User: The target is a Knr4/Smi1-like domain-containing protein from Listeria: MTEIMDKVLNELKSKYKPDTPIELNVVDGVPCNAICEYKSASTRDDLQLLEHYLGRTIPNDYKMFLNSYNGASILATYEDGMVIKSEGLEIFDVENAIDNSKNLDLESNYIAVGIFLDDYWVVSDLDKNCICICEYGEMTELNIRFEQFVDKFMKTSRHAFWQD

The starting antibody Fv, numbered sequentially along its heavy (H:) and light (L:) chains, is: VH: EVQLVESGGGLVKPGGSLRLSCAASGFSFSSKYFHWVRQTPEKRLEWVATIDKLGAETYFPDSVKGRFTISRDNAKNSLYLQMNSLRAEDTAVYYCAREVRLSSNPGSYIMYVWGQGTTVTVSS VL: DIVMTQTPLSLSVTPGQPASISCKSSQRLSYSGGSNSLNWYLQKPGQSPQLLIYYASNRASGVPDRFSGSGSGTDFTLKISRVEAEDVGVYYCMQNIQYPLTFGGGTKVEIK

This is the structural model for those sequences.
Amino acid sequence: MTEIMDKVLNELKSKYKPDTPIELNVVDGVPCNAICEYKSASTRDDLQLLEHYLGRTIPNDYKMFLNSYNGASILATYEDGMVIKSEGLEIFDVENAIDNSKNLDLESNYIAVGIFLDDYWVVSDLDKNCICICEYGEMTELNIRFEQFVDKFMKTSRHAFWQD
Amino acid sequence: EVQLVESGGGLVKPGGSLRLSCAASGFSFSSKYFHWVRQTPEKRLEWVATIDKLGAETYFPDSVKGRFTISRDNAKNSLYLQMNSLRAEDTAVYYCAREVRLSSNPGSYIMYVWGQGTTVTVSS
Amino acid sequence: DIVMTQTPLSLSVTPGQPASISCKSSQRLSYSGGSNSLNWYLQKPGQSPQLLIYYASNRASGVPDRFSGSGSGTDFTLKISRVEAEDVGVYYCMQNIQYPLTFGGGTKVEIK
Repeated sequence: MTEIMDKVLNELKSKYKPDTPIELNVVDGVPCNAICEYKSASTRDDLQLLEHYLGRTIPNDYKMFLNSYNGASILATYEDGMVIKSEGLEIFDVENAIDNSKNLDLESNYIAVGIFLDDYWVVSDLDKNCICICEYGEMTELNIRFEQFVDKFMKTSRHAFWQD
Repeated sequence: EVQLVESGGGLVKPGGSLRLSCAASGFSFSSKYFHWVRQTPEKRLEWVATIDKLGAETYFPDSVKGRFTISRDNAKNSLYLQMNSLRAEDTAVYYCAREVRLSSNPGSYIMYVWGQGTTVTVSS
Repeated sequence: DIVMTQTPLSLSVTPGQPASISCKSSQRLSYSGGSNSLNWYLQKPGQSPQLLIYYASNRASGVPDRFSGSGSGTDFTLKISRVEAEDVGVYYCMQNIQYPLTFGGGTKVEIK
């Protein structure tokens, strides 16, 4: 069940290159530039650390992402050479995923995989294999997998589509 | 073009009030934090207020806390500083500044865009 | 409150010569493994402050490479390798690691 993640990773590599800002059409009525940044691939030790913390395996699409990038900043605002990571989707590296999950006091069936706009925590429900948005301690289940969430975020040009 | 323009400065007697405005253009106003910073006649810079994206959290130094209020109207792309119980030491040029937040980590933001300033004089 | 101490208070520099400005903070301006939350601003005569350096050493867009920032922890330096007439003004360091946000007292740079 990784066909979408294959497409997502190929698109990130080819269309969303880290040295090439793109224009997003309308953000709050004003066009802005956006850019992506990617960290190096996870090591075996990184993945073992995460699965040891959770006491279980992670979903294959999330593992596939981490095998390509141990963390990323997707469609962050780019202004005058500065990458404004808080305005894009941050996908956590393994250590930050663990640290943020602890800081949010998440139950053992959840892992924080990312954040958007400082307010929308992207959380994987490992029992249901779906994404939830955690906002001020309230969980909203989206009934989509990690790969579908990232794909939709990219296709909607970072629209908070879960609020539709 | 990214721009901030302050207005509302003037001469006021001690104990009086003034309301400063800052009009913004050329960027997404609702996604940014803003600050007010003042420059005294001695050319010292002093941070005066901060407001978050929603106006839910505001911050002030002890020197103005309880006397100044910061607010915003995201529909009008405008920032305000309400100054009450003004004192002679509040005499300064008042700047609004827009920050950029480079990450969620502490201290990972910059006051990047500044306005031209508006002058407040508190004198008998 | 974090106290920011700049030295010297003023500089008079022959055109083409280097200049160096020190900023010392009363507390560390970084968390473990984090960037230094120290910024440098220039205020030219009749203008508002403009960003020169962020994170102690990163030049803002459009800032000439004759400007460089260095330092970590509590000790920071701004250098101008060859001062030009357009560099006249007051230089401020500023910390934003914690509230209240605080500035140094300023260093006035003049051409002699």

Advisor: All structures and binding effects here are model predictions, so experiments might show something different.

User: Does H:K53Y/H:S104N make a better binder than the starting design?

Advisor: No, they are predicted to be on par, so the start stays. H:Y53 trades lysine's hydrogen bond to the target's L117 backbone for packing against L117, D119 and Y120. H:N104 gains a hydrogen bond to target E90 and contact with I115. These gains may be offset as H:D52 nears the like-charged D119.

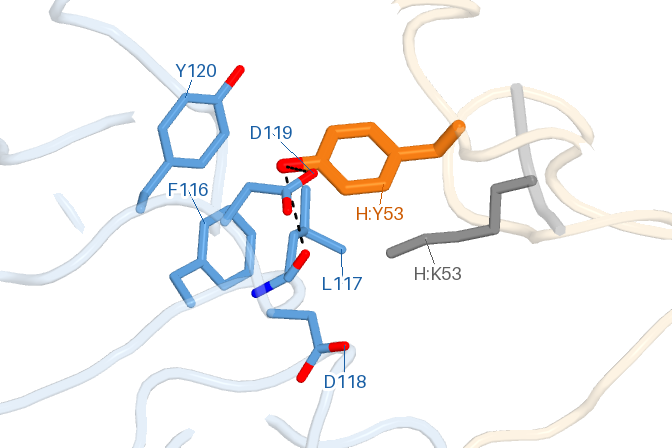
H:K53Y is shown with the old side chain gray, the new one orange and target residues, including L117, D119 and Y120, blue. Only one of the repeated predictions is pictured each time, with dashes for its possible hydrogen bonds; the description keeps to bonds found in a majority of the models.

User: Would H:S30K/H:R101L compromise the hold on the target?

Advisor: Yes, severely, according to the prediction. Originally, H:S30 hydrogen-bonds to target D28, and the H:R101 backbone to S86. The mutant has no reliable pose, so its contacts cannot explain the drop.

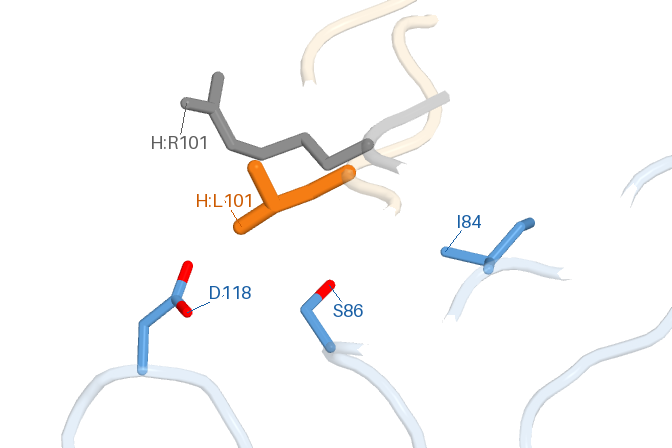
H:R101L is shown with target I84, S86 and D118.

User: Does H:S31Y/H:L54R weaken binding?

Advisor: No, it strengthens predicted binding and becomes the best design so far. H:S31 only grazes target E87, whereas tyrosine rests against E87 and L117. H:L54 has no stable partner, whereas arginine forms salt bridges with target D119 and E135 and lies against Y136. Longer reach and a positive charge plausibly suit this acidic patch, though neither mutation is tested alone.

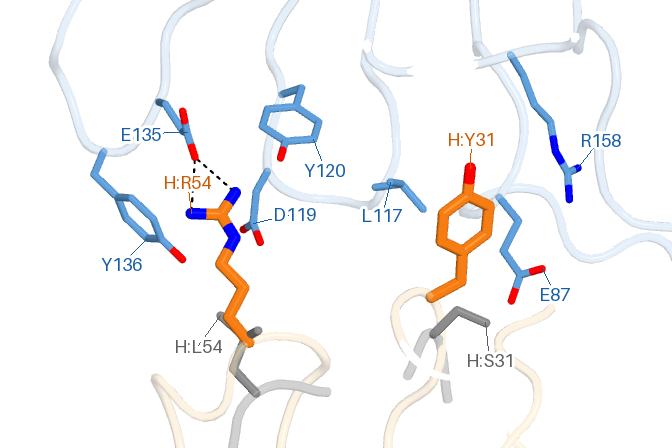
H:S31Y/H:L54R is shown with target E87, L117, D119, E135 and Y136.

User: Is binding better after adding H:Y33K/H:R101L to that design?

Advisor: No, it is predicted to be far worse, with no dependable pose. Beforehand, H:Y33 hardly reaches target D118, while H:R101 forms a salt bridge with it. Losing that bridge is the likelier cause.

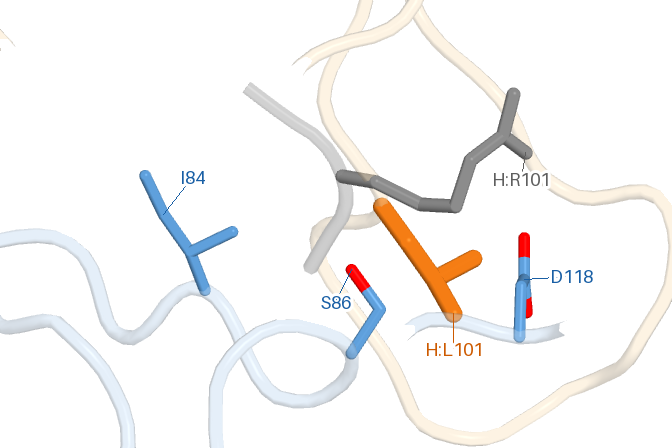
H:R101L appears beside target I84, S86 and D118.

User: Which way does affinity move with H:G26L/H:V100L/H:R101V?

Advisor: Sharply downward in the prediction. In the best design so far, H:G26 skims target V30, H:V100 sits against M82 and I84, and H:R101 pairs with D118. The mutant cannot be placed with confidence, but valine, like leucine, cannot replace arginine's charge.

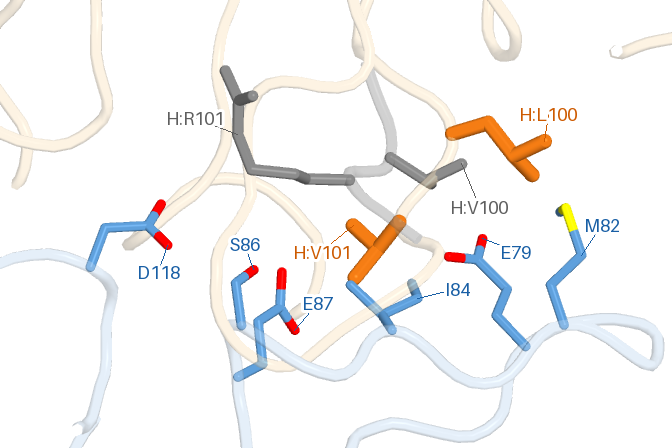
H:V100L/H:R101V is laid onto the earlier design's pose near target M82, I84 and D118.

User: Is the H:I110L/L:Y54F version a better binder than the best design so far?

Advisor: No, they are computed to be about equal, and neither mutation is kept. Both original residues touch target M82. H:L110 only brushes it and L:F54 has no lasting contact, suggesting that these two contacts contribute little.

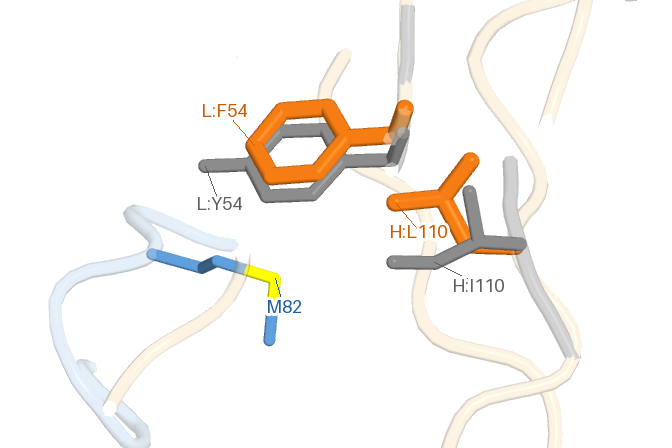
H:I110L/L:Y54F is shown with target M82.

User: Would H:Y31S/H:Y112P loosen the hold?

Advisor: Yes, the modelled hold is far weaker. Serine gives up H:Y31's packing against target E87 and L117. Proline loses H:Y112's contacts with target E79, D80 and M82, including a hydrogen bond to D80. Removing two aromatic surfaces probably costs packing, and proline may also distort CDR-H3.

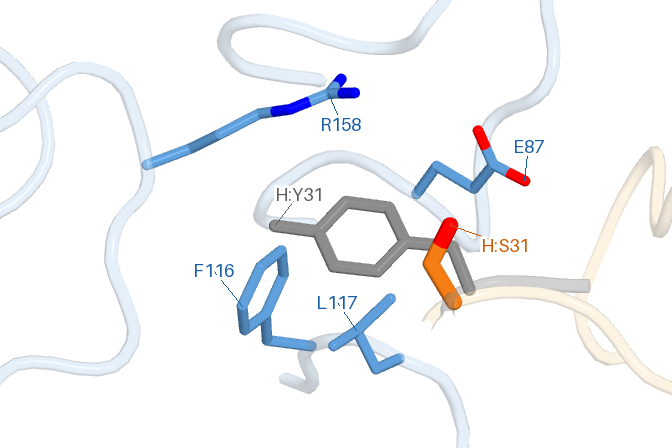
H:Y31S is shown with target E87, F116, L117 and R158.

User: Does H:S30D/L:Y54G weaken binding?

Advisor: Yes, predicted binding falls. H:S30 is in slight contact with target D28, and aspartate puts a like charge there. Glycine removes the L:Y54 ring from target M82. The pose shifts and H:K53 loses its bond to the L117 backbone, so repulsion and lost packing may both contribute.

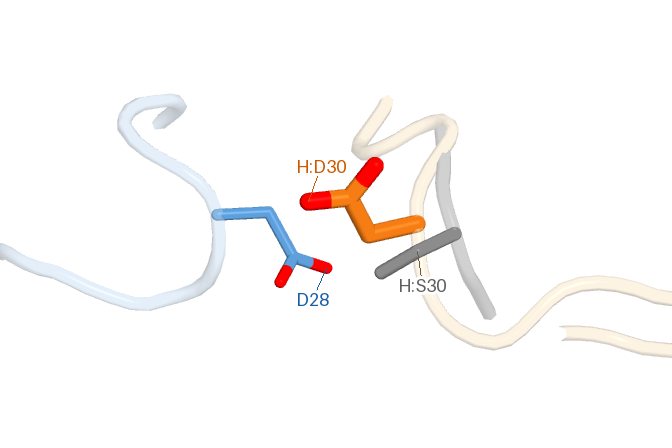
H:S30D is shown with target D28.

User: Is binding better after H:K32S/H:V100T, or not?

Advisor: It is predicted to be worse. Serine loses H:K32's salt bridge to target E87, although H:R98 picks one up. H:T100 keeps valine's contact with target I84 but not M82. A hydroxyl may suit that hydrophobic spot poorly, but the two effects are not separated.

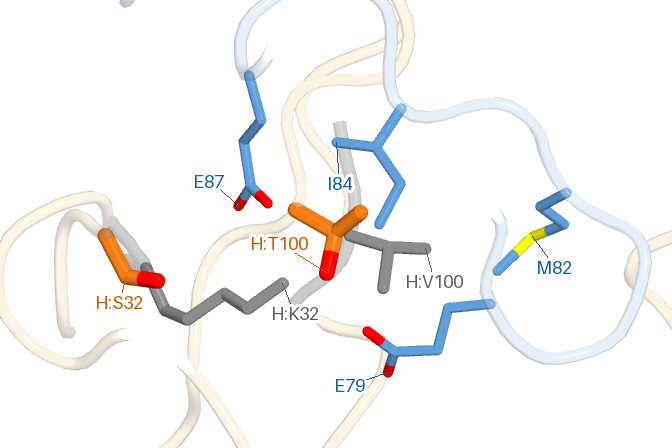
H:K32S/H:V100T is shown with target M82, I84 and E87.

User: Where does affinity go with H:R101L/H:I110L?

Advisor: Far downward, as computed. No trustworthy pose emerges to compare with the earlier contacts, H:R101 with target D118 and H:I110 with M82. Since H:I110L is tolerated in an earlier design, the evidence points to the missing arginine.

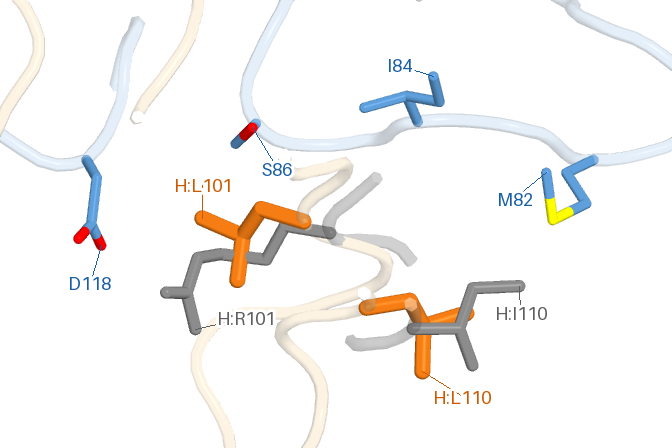
H:R101L/H:I110L is shown with target M82, I84, S86 and D118.

User: Does H:K53Q/H:L102Q give a better binder?

Advisor: No, a much poorer one is predicted. H:Q53 keeps the bond to the target's L117 backbone, but loses packing there and turns the D119 salt bridge into a hydrogen bond. H:Q102 exchanges leucine's contact with target M82 for a backbone bond to K85. Neutral, polar glutamines may substitute poorly for this combination of charge and hydrophobic surface.

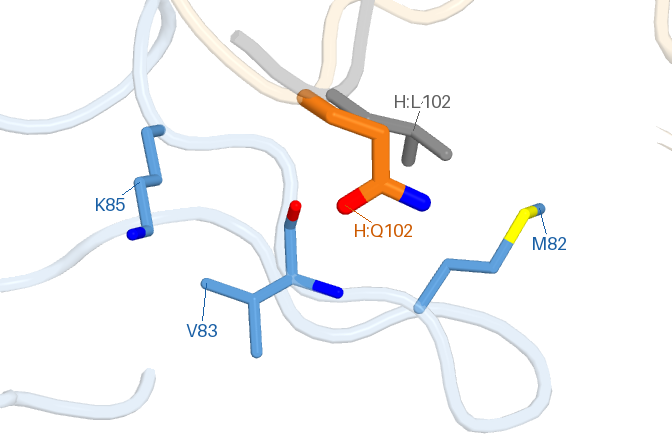
H:L102Q is shown with target M82, V83 and K85.

User: Would H:S28T/H:K32S/L:N36D compromise the hold?

Advisor: Unlikely; the predicted hold tightens greatly, making this the best design so far. H:T28 loses serine's hydrogen bond to target D28, H:S32 loses the E87 salt bridge, and L:D36, like the asparagine, has no stable contact. Those changes do not explain the gain. It may come from a shift in pose that brings H:V2 against target E79 and lets H:Y33 pack and hydrogen-bond with D119.

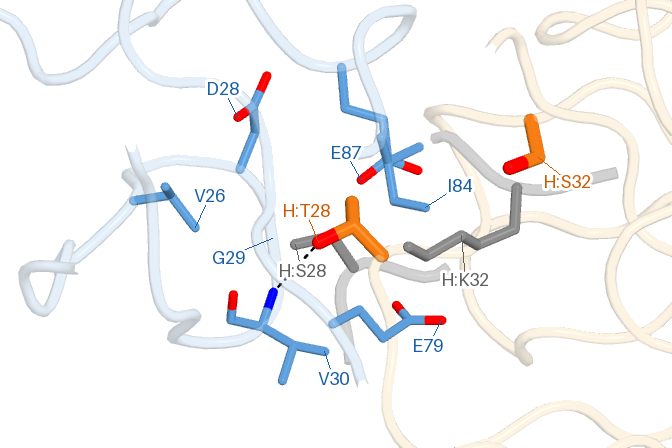
H:S28T/H:K32S is shown with target D28, G29, V30 and E87.

User: Does adding H:Y33K/L:S30L to that design weaken binding?

Advisor: No, modelled binding strengthens, and this is now the best design so far. Lysine gives up H:Y33's hydrogen bonds to target D119 and Y136, while neither L:S30 nor L:L30 steadily touches the target. The benefit may be indirect: H:D52 no longer crowds the like-charged D119, H:R54 meets Y136, and H:Y109 and H:Y112 hydrogen-bond to target D118 and the E79 backbone, respectively.

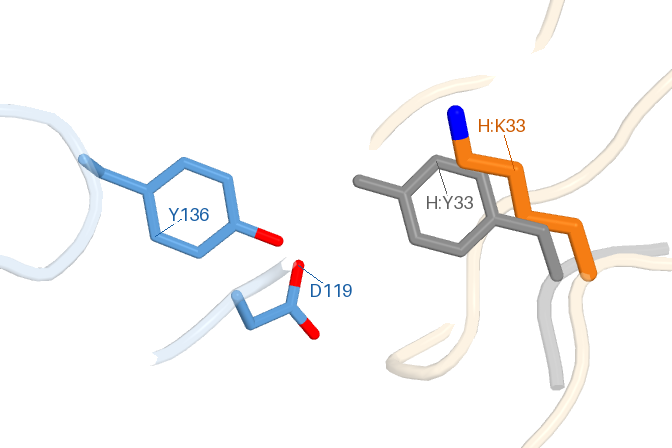
H:Y33K is shown with target D119 and Y136.

User: Is binding better after H:R98Y/H:R101G/H:S103E?

Advisor: No, it is expected to be far worse. H:Y98 replaces salt bridges to target E79 and E87 with a hydrogen bond to E87. H:G101 keeps the backbone bonds to target K85 and S86 but loses arginine's packing and D118 salt bridge. H:E103, like serine, scarcely meets K85. All three make CDR-H3 more negative, which probably suits this acidic surface badly.

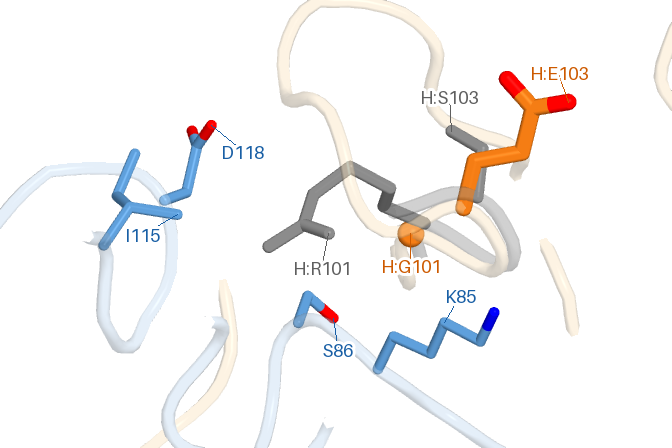
H:R101G/H:S103E is shown with target K85, S86 and D118.

User: Which direction does affinity take with H:F27Q/H:R54K/H:R101S?

Advisor: Steeply downward, by the prediction. H:Q27, like phenylalanine, only grazes target V30 and E79. H:K54 swaps packing against target Y136 for a salt bridge to E135. H:S101 retains a backbone bond to target K85 but loses S86 and D118, again suggesting that this arginine matters.

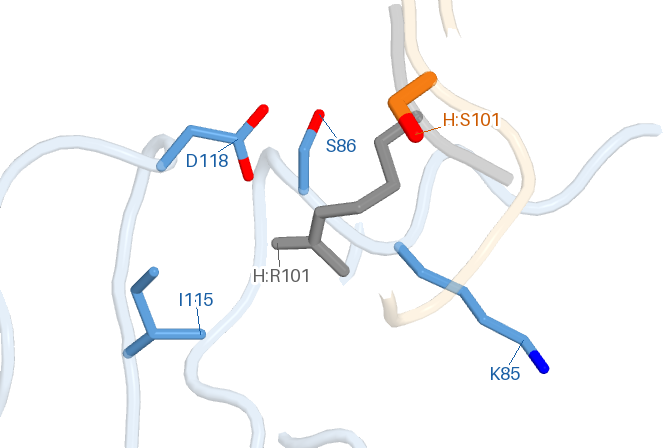
H:R101S is shown with target K85, S86 and D118.

User: Is the H:Y31F/H:S104T version better than the best design so far?

Advisor: No, it is predicted to be a poorer binder. H:F31 preserves tyrosine's packing against target E87 and L117. H:T104 leans on target K85 but loses serine's hydrogen bonds to K85 and E90, while neighbouring H:N105 and H:P106 lose packing against N96 and F92. Threonine's extra methyl may unsettle the loop, though H:Y31F could also contribute.

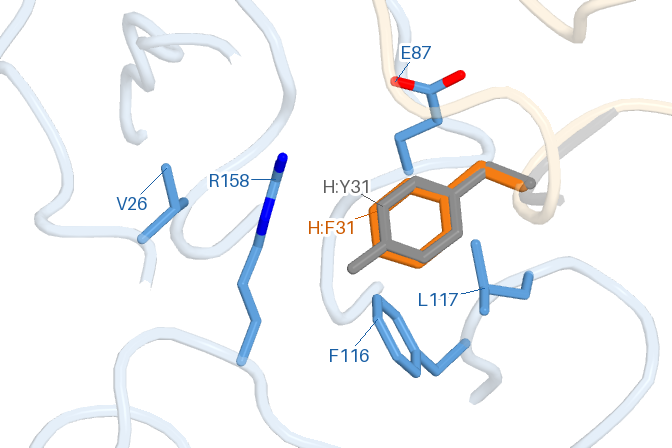
H:Y31F is shown with target E87, F116, L117 and R158.

User: Which design is best overall?

Advisor: The one carrying H:S28T/H:S31Y/H:K32S/H:Y33K/H:L54R/L:S30L/L:N36D. It is predicted to bind far better than the start, with a confidently modelled interface.

Its sequence is: VH: EVQLVESGGGLVKPGGSLRLSCAASGFTFSYSKFHWVRQTPEKRLEWVATIDKRGAETYFPDSVKGRFTISRDNAKNSLYLQMNSLRAEDTAVYYCAREVRLSSNPGSYIMYVWGQGTTVTVSS VL: DIVMTQTPLSLSVTPGQPASISCKSSQRLLYSGGSDSLNWYLQKPGQSPQLLIYYASNRASGVPDRFSGSGSGTDFTLKISRVEAEDVGVYYCMQNIQYPLTFGGGTKVEIK

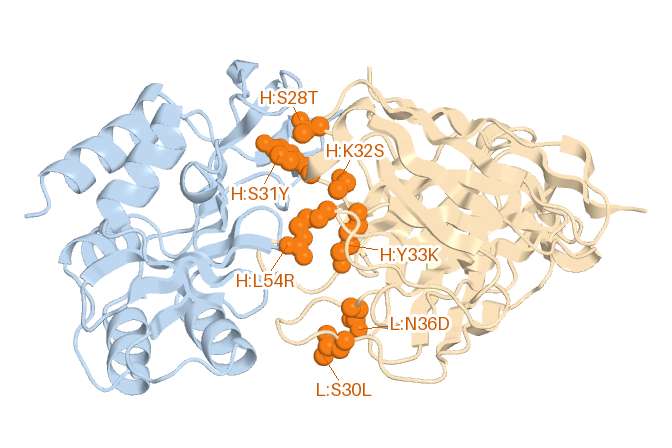
The final complex shows the target in pale blue, the binder in pale orange and the mutated side chains as orange spheres.

User: What does this target want from a binder?

Advisor: The predictions favor positive side chains facing its acidic residues, above all H:R101 at target D118: every design replacing it fares far worse, though always alongside other mutations. H:R98 likewise pairs with E79 and E87.

They also favor hydrophobic or aromatic side chains, with H:V100, H:L102 and H:Y112 over the target's M82 and I84 patch, H:P106 against F92, I115 and W121, and H:Y31 against E87 and L117. Long, basic H:K53 and H:R54 reach target L117 and Y136, while small, polar H:S104 bonds to K85 and E90.

The combined mutations argue against removing the CDR-H3 arginines, placing an acid beside target D28, making H:V100 or H:L102 polar, or replacing H:Y112 with proline.